Target, a YolD-like family protein from Ectobacillus funiculus (possibly one domain of it): MKEWRPTTFISEQMAMLDGLPLTQTKVNQPQMDDQALEQFDAMVDDALENNNLLYVDFWRNGYIAHVSGHVHYYDTQRNQLRIVDIKRKVRYINVKDIVHISMD

Starting nanobody (VHH), numbered sequentially rather than by an antibody scheme: QVKLEESGGGLVQAGRSLRLSCAASERIDFFHAMGWFRQAPGKERESVAVISYGEGSTSYADSVKGRFTISRDNAKKTLYLQMNSLKPEDTAVYYCAAKGKVRSEPSSWGQGTQVTVSS

Backbone model:
């Protein structure tokens, strides 16, 4: 007898897509205006210098995902942020996928 | 937004040297990259030299390798282009540009400085 466990599948998906709502459908990658991108540039630079906690929303595989942590490193060749979250996990964020940054 | 101002251009005889300067209104060591570009009359703007964030690795157009050197002085907020063994083909308006980490296009450009190399 085959048992379906949607909750089990959702749990694995949530582990891969931190903070994803269970009922959310896929979205296209948001377009960001120049003013927002300039602000994000400044916030990333401040976080690298001052070790500020950042809250970053990013688009990945059709979903908006969330990470919070400290920016450990900027990889110039990959254009990636290396963020260490509160669980001490390393997260890699492509800067082109960023849709929002806040510090509080 | 950083403001960039180029200087040091002029008329120079082939085989001589010039040093271009690009003064910035704020620190320059946190940009993803800064670079020098040039545009000759009737041609498209082309990359000449780029210096990147961190250790400051550099890259050059093939036409200027071995003759031009990009460098920066973070304390003076100034980017430099040392141009040696100049050729008439180097005649162009030279532009300084800066690119932030998140934005894909350069966020700031200077107004340009003319370099003219006579044979």
């Amino acid at each position: 007898m085959k048992e379906w466990r949607p909750t089990t599948f959702i749990s694995e998906q949530m582990a891969m897509l931190d903070g994803l709502p269970l009922t959310q459908t896929k979205v296209n990658q948001p377009q960001m205006d120049d003013q927002a991108l300039e602000q994000f540039d400044a916030m990333v630079d401040d976080a690298l210098e001052n070790n500020n906690l950042l809250y970053v929303d990013f688009w990945r595989n059709g979903y908006i995902a969330h990470v919070s942590g400290h920016v450990h490193y900027y990889d110039t060749q990959r254009n990636q942020l290396r963020i260490v979250d509160i669980k001490r996990k390393v997260r890699y964020i492509n800067v082109k996928d960023i849709v929002h940054i806040s510090m509080d | 937004q950083v403001k960039l101002e180029e200087s040091g251009g002029g008329l120079v005889q082939a085989g001589r040297s010039l040093r271009l300067s690009c003064a910035a209104s704020e620190r320059i060591d946190f940009f993803h990259a800064m670079g020098w570009f040039r545009q000759a009359p009737g041609k498209e703007r082309e990359s000449v030299a780029v210096i990147s964030y961190g250790e400051g690795s550099t890259s050059y157009a093939d036409s200027v390798k071995g003759r031009f050197t990009i460098s920066r002085d973070n304390a003076k907020k100034t980017l430099y282009l040392q141009m040696n063994s100049l050729k008439p083909e180097d005649t162009a308006v030279y532009y300084c540009a800066a690119k932030g980490k998140v934005r894909s296009e350069p966020s700031s450009w200077g107004q340009g400085t003319q370099v003219t190399v006579s044979s």

The site centred on an acidic helical stretch of the target, where D34, E38, D41, D45, D46 and E49 alternated with the hydrophobic L37, F40, V44 and L48. Target Y74, T76, N79, V95 and I98 completed it. The nanobody met this surface with all three CDR loops. Every structure and outcome here was computed, and none was tested by experiment. Each candidate was one mutation of the incumbent, the best design up to that point.

## Candidate 1: V102M

Binder V102, in CDR3, rested against target F40 and D41, with a backbone hydrogen bond to D41. With methionine there, predicted affinity rose, and the candidate became the incumbent. M102 kept those contacts and added target L37, V95 and I98, probably because its longer, flexible side chain reached further into the hydrophobic patch. Binder Q1 also gained a backbone hydrogen bond to target E38.

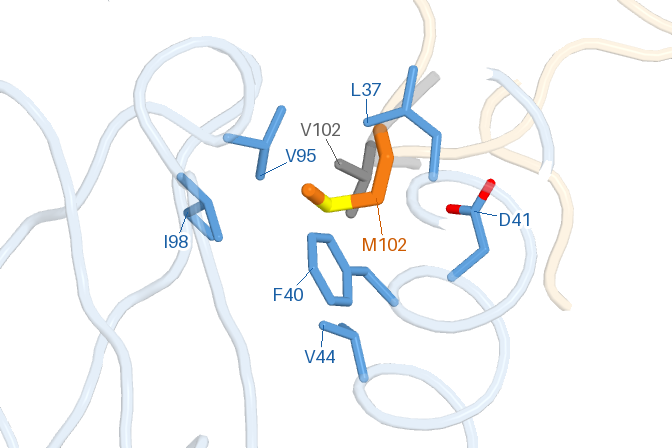
V102M near target L37, F40, D41, V44, V95 and I98, with the old side chain gray, the new one orange and target residues blue. In every panel, a dashed line is a polar contact in that particular model; some don't hold up in repeat predictions, and the text doesn't count them.

## Candidate 2: R27G

In CDR1, binder R27 formed a salt bridge with target E49. The glycine variant was a far poorer predicted binder. G27 had no lasting hold on the target, so the lost charge pair was the likely cost, perhaps along with a looser loop.

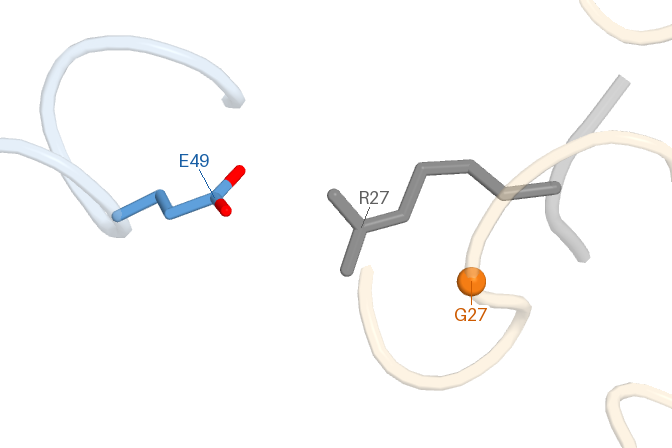
R27G beside target E49.

## Candidate 3: R103V

In the incumbent, binder R103 of CDR3 lay against target L37. Valine lowered predicted affinity. It still touched L37, but the bond from binder Q1 to target E38 disappeared. Removing a positive charge near target D34, E38 and D41 plausibly hurt.

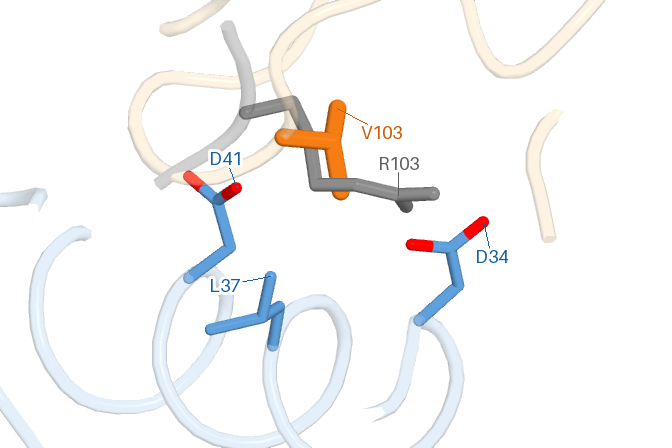
R103V with target D34, L37 and D41.

## Candidate 4: K101M

Binder K101, in CDR3, made a salt bridge with target D45, a backbone hydrogen bond to D41, and contacts with L48 and Y74. The methionine candidate scored far below the incumbent. It could not be placed reliably on the target. Methionine has roughly lysine's shape without its charge, which suggested that the charge anchored this loop.

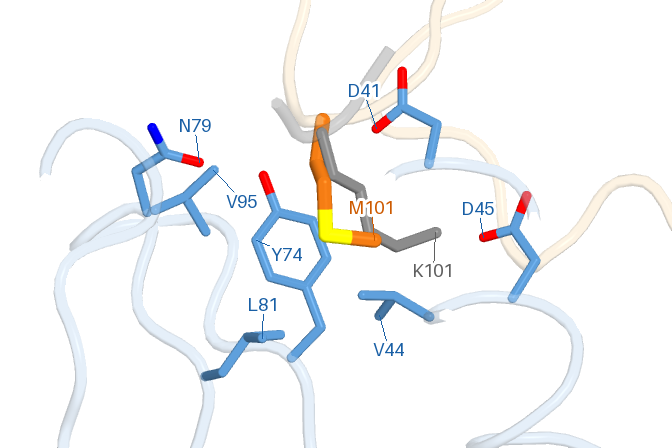
K101M amid target D41, V44, D45, Y74, N79, L81 and V95.

## Candidate 5: F30R

The ring of binder F30, in CDR1, leaned on target D45 and E49. The arginine variant was predicted to bind better and took over as incumbent, carrying V102M with it. R30 stayed against D45 and formed salt bridges with target D46 and E49. A cation probably suited these carboxylates better than a nonpolar ring had.

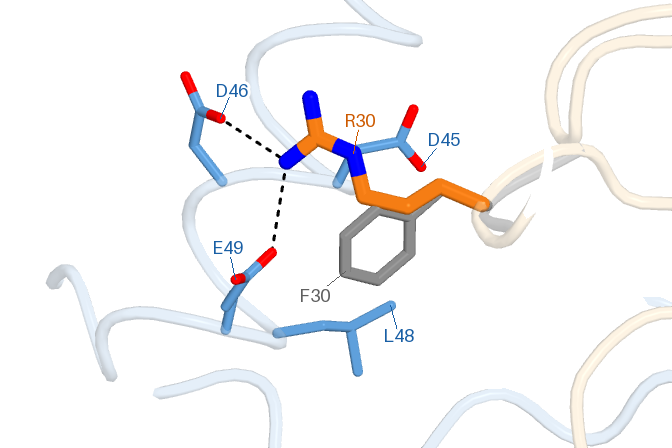
F30R facing target D45, D46, L48 and E49.

## Candidate 6: S52R

Binder S52, in CDR2, only grazed target T76. Predicted affinity fell sharply with arginine. R52 found no stable partner, while binder R30 traded its bridges to target D46 and E49 for one to D45. The bulky side chain may have shifted the binder while adding nothing of its own.

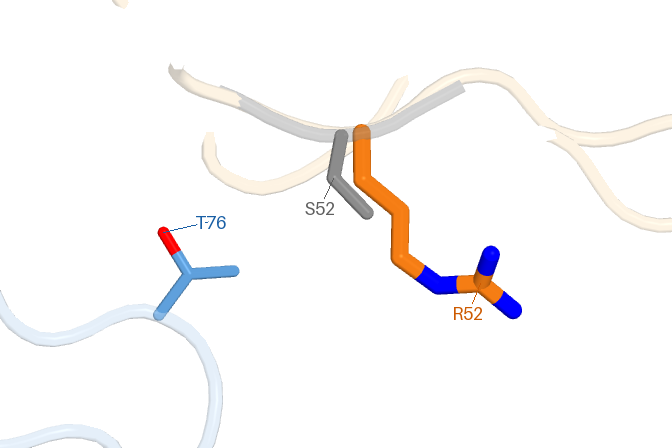
S52R next to target T76.

## Candidate 7: G100Y

Binder G100, in CDR3, made only slight contact with target D41. Tyrosine gave a poorer predicted binder. Y100 pressed against D41, but binder K101 lost target L48, and binder R103 lost a salt bridge to D41 that it made in the current incumbent. The ring may have crowded its loop neighbours.

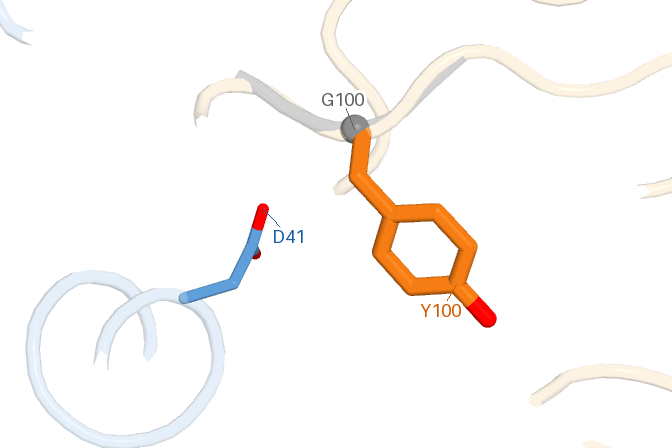
G100Y at target D41, with the old binder laid onto the new pose.

## Candidate 8: R103I

Besides bridging to target D41, binder R103 now touched L37 and hydrogen-bonded to the backbone of D34. With isoleucine, predicted affinity was much lower. I103 lay against target L37 and E38 but could make neither polar interaction, the likely reason for the drop. Binder Q1 and K101 also lost contact with target E38 and L48, respectively.

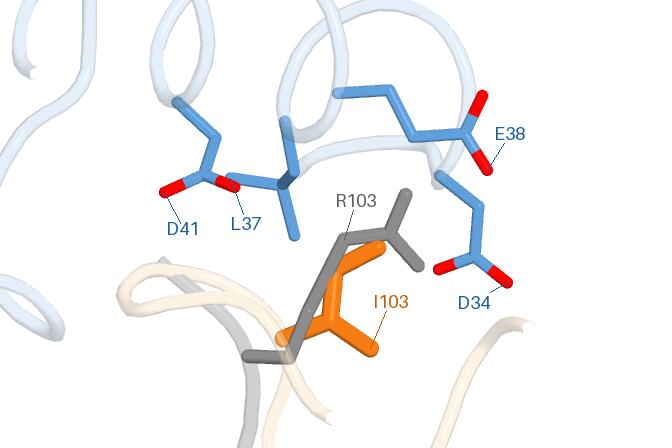
R103I among target D34, L37, E38 and D41.

## Candidate 9: G100S

Serine replaced the binder glycine that skimmed target D41. Predicted affinity was essentially unchanged, and the incumbent stayed. S100 hydrogen-bonded to D41, while binder R103 gave up its bridge to that residue and Q1 its bond to target E38. The small side chain apparently fitted, with gains and losses cancelling.

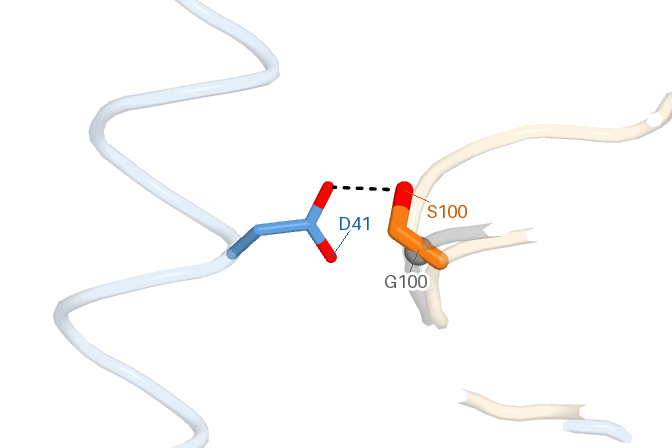
G100S beside target D41.

## Candidate 10: G100M

Methionine went into the same binder position, where G100 brushed target D41. This candidate was predicted to bind much worse. M100 contacted target E38 and D41, and binder R103 again lost its D41 bridge. Serine had lost that bridge without penalty, so nonpolar bulk against two carboxylates was the likelier problem. The contacts did not explain why methionine fared worse than tyrosine.

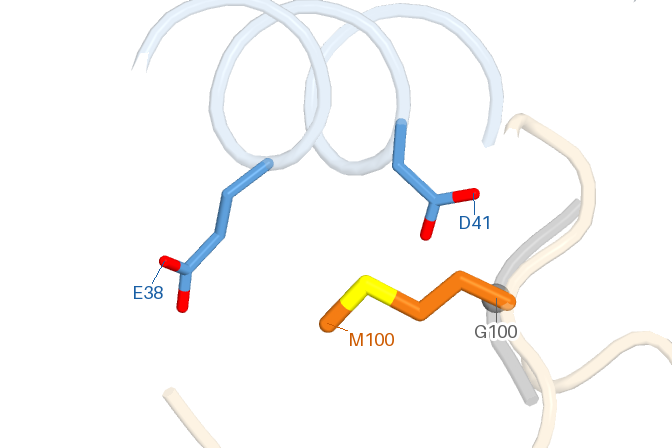
G100M with target E38 and D41.

## Candidate 11: R103F

Phenylalanine replaced binder R103, which engaged target D34, L37 and D41. Predicted affinity fell steeply, and the modelled complex was too uncertain to read contacts from. The ring presumably could not replace arginine's charge and hydrogen bonding.

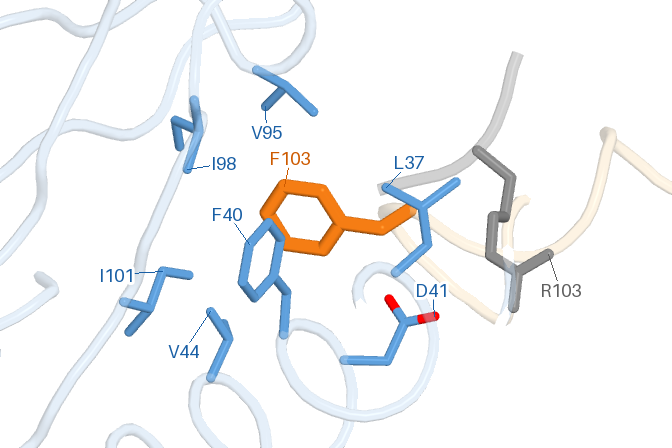
R103F near target L37, F40, D41, V44, V95, I98 and I101.

## Candidate 12: R103K

Lysine kept the positive charge of binder R103, the partner of target D34, L37 and D41. It scored far below the incumbent. K103 touched L37 but bridged to D34 instead of D41, and binder R30 swapped target D46 and E49 for a bridge to D45. Charge alone seemed insufficient: arginine's longer reach and broad guanidinium group may have linked D34 and D41 as lysine could not.

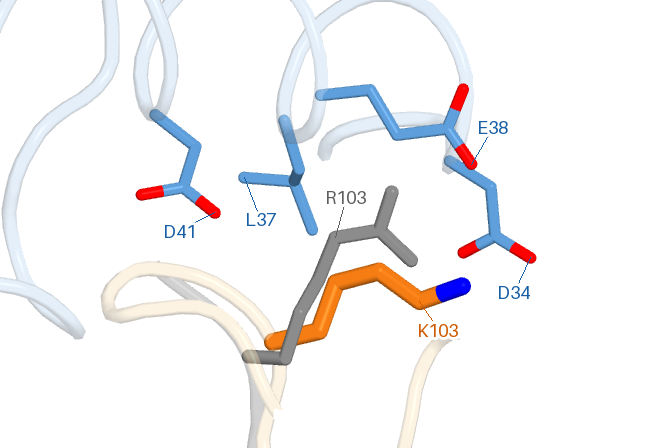
R103K with target D34, L37, E38 and D41.

## Candidate 13: R30Y

Binder R30 lay along target D45 and paired with D46 and E49. Predicted affinity was lower with tyrosine. Y30 touched target D45, L48 and E49 without salt bridges, and binder K101 lost L48. Like the original phenylalanine, the ring seemed a weaker match for this acidic surface.

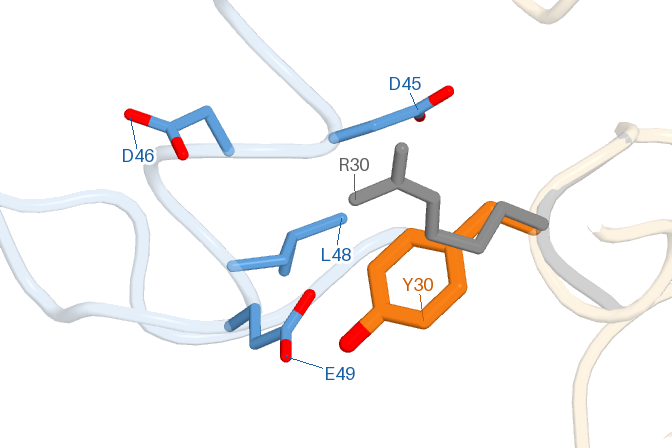
R30Y facing target D45, D46, L48 and E49.

## Candidate 14: M102Y

Binder M102 sat against target F40, D41, V95 and I98, its backbone bonded to D41. Tyrosine made a much poorer predicted binder. No trustworthy binding mode emerged, possibly because the rigid, hydroxyl-tipped ring fitted the hydrophobic patch badly.

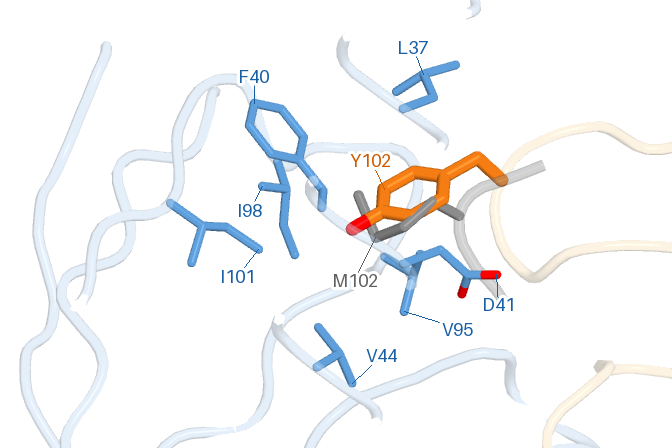
M102Y near target L37, F40, D41, V44, V95, I98 and I101.

## Candidate 15: M102F

Phenylalanine offered a ring without the hydroxyl where binder M102 met target F40, D41, V95 and I98. Predicted affinity fell a long way. F102 kept those neighbours and added target L37 and V44, but lost the backbone bond to D41. Binder K101 took over the D41 salt bridge from R103 and lost target L48. Both aromatic results suggested that a rigid ring disturbed CDR3, even when it touched more of the target.

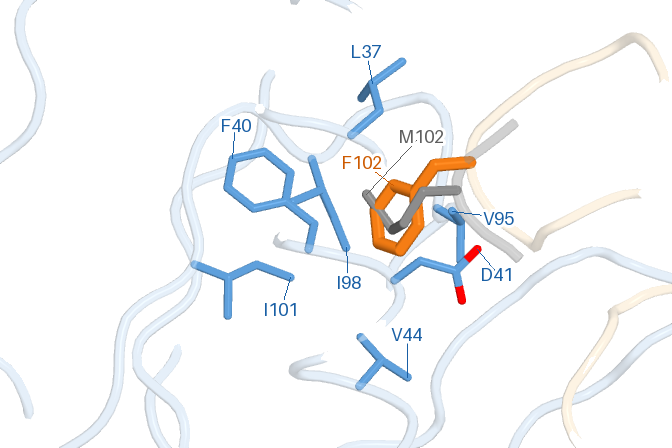
M102F among target L37, F40, D41, V44, V95, I98 and I101.

## Candidate 16: Y53T

Binder Y53, in CDR2, rested on target Y74. The threonine variant was predicted to bind far worse. T53 no longer held the target, and binder R30 again left target D46 and E49 for D45. The contact between the two tyrosines had probably helped set the binder's orientation.

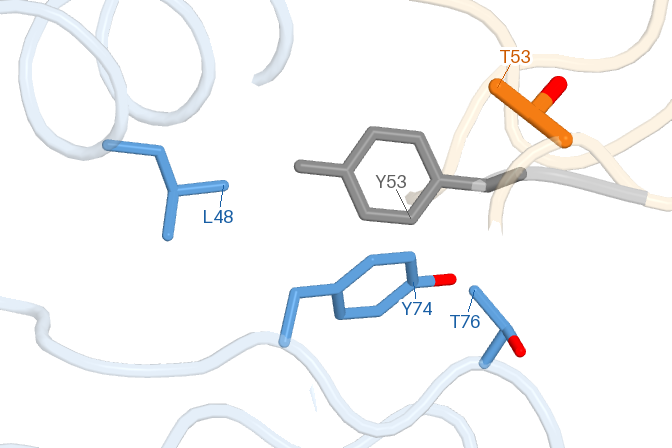
Y53T with target L48, Y74 and T76.

## The resulting design

The best design overall was F30R/V102M, which scored far above the starting nanobody and had a confidently predicted interface.

Final sequence: QVKLEESGGGLVQAGRSLRLSCAASERIDRFHAMGWFRQAPGKERESVAVISYGEGSTSYADSVKGRFTISRDNAKKTLYLQMNSLKPEDTAVYYCAAKGKMRSEPSSWGQGTQVTVSS

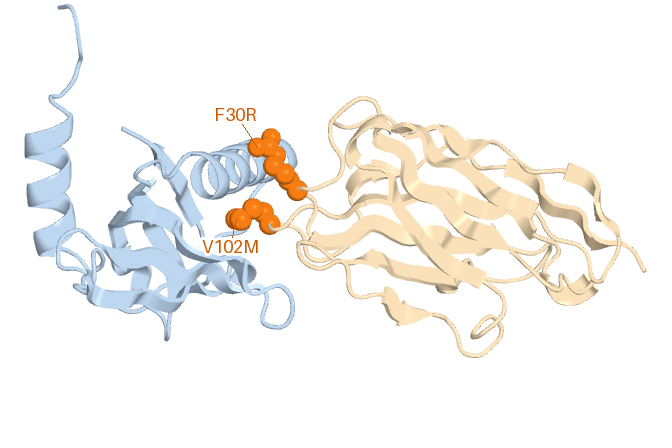
The final complex, target pale blue and binder pale orange, with the side chains changed by F30R/V102M as orange spheres.

## What this target wants

The predictions favored positive charges placed precisely along the target's acidic helix: binder R27 at E49, R30 at D46 and E49, K101 at D45, and R103 at D41 and the backbone of D34. Position 103 preferred arginine even over lysine. For the hydrophobic patch of target F40, V95 and I98, they favored a flexible methionine at binder 102, with its backbone bond to D41 intact. Binder Y53 supplied a useful ring against target Y74. Binder H32 hydrogen-bonded to target Y74 and N79, but was never varied.

The predictions disfavored neutral replacements for those four cations, aromatic rings at binder 102, threonine at 53, and large side chains at 100, where only glycine and serine were tolerated. Arginine at 52 also fared badly, suggesting that added charge helped only where it could reach an acidic partner.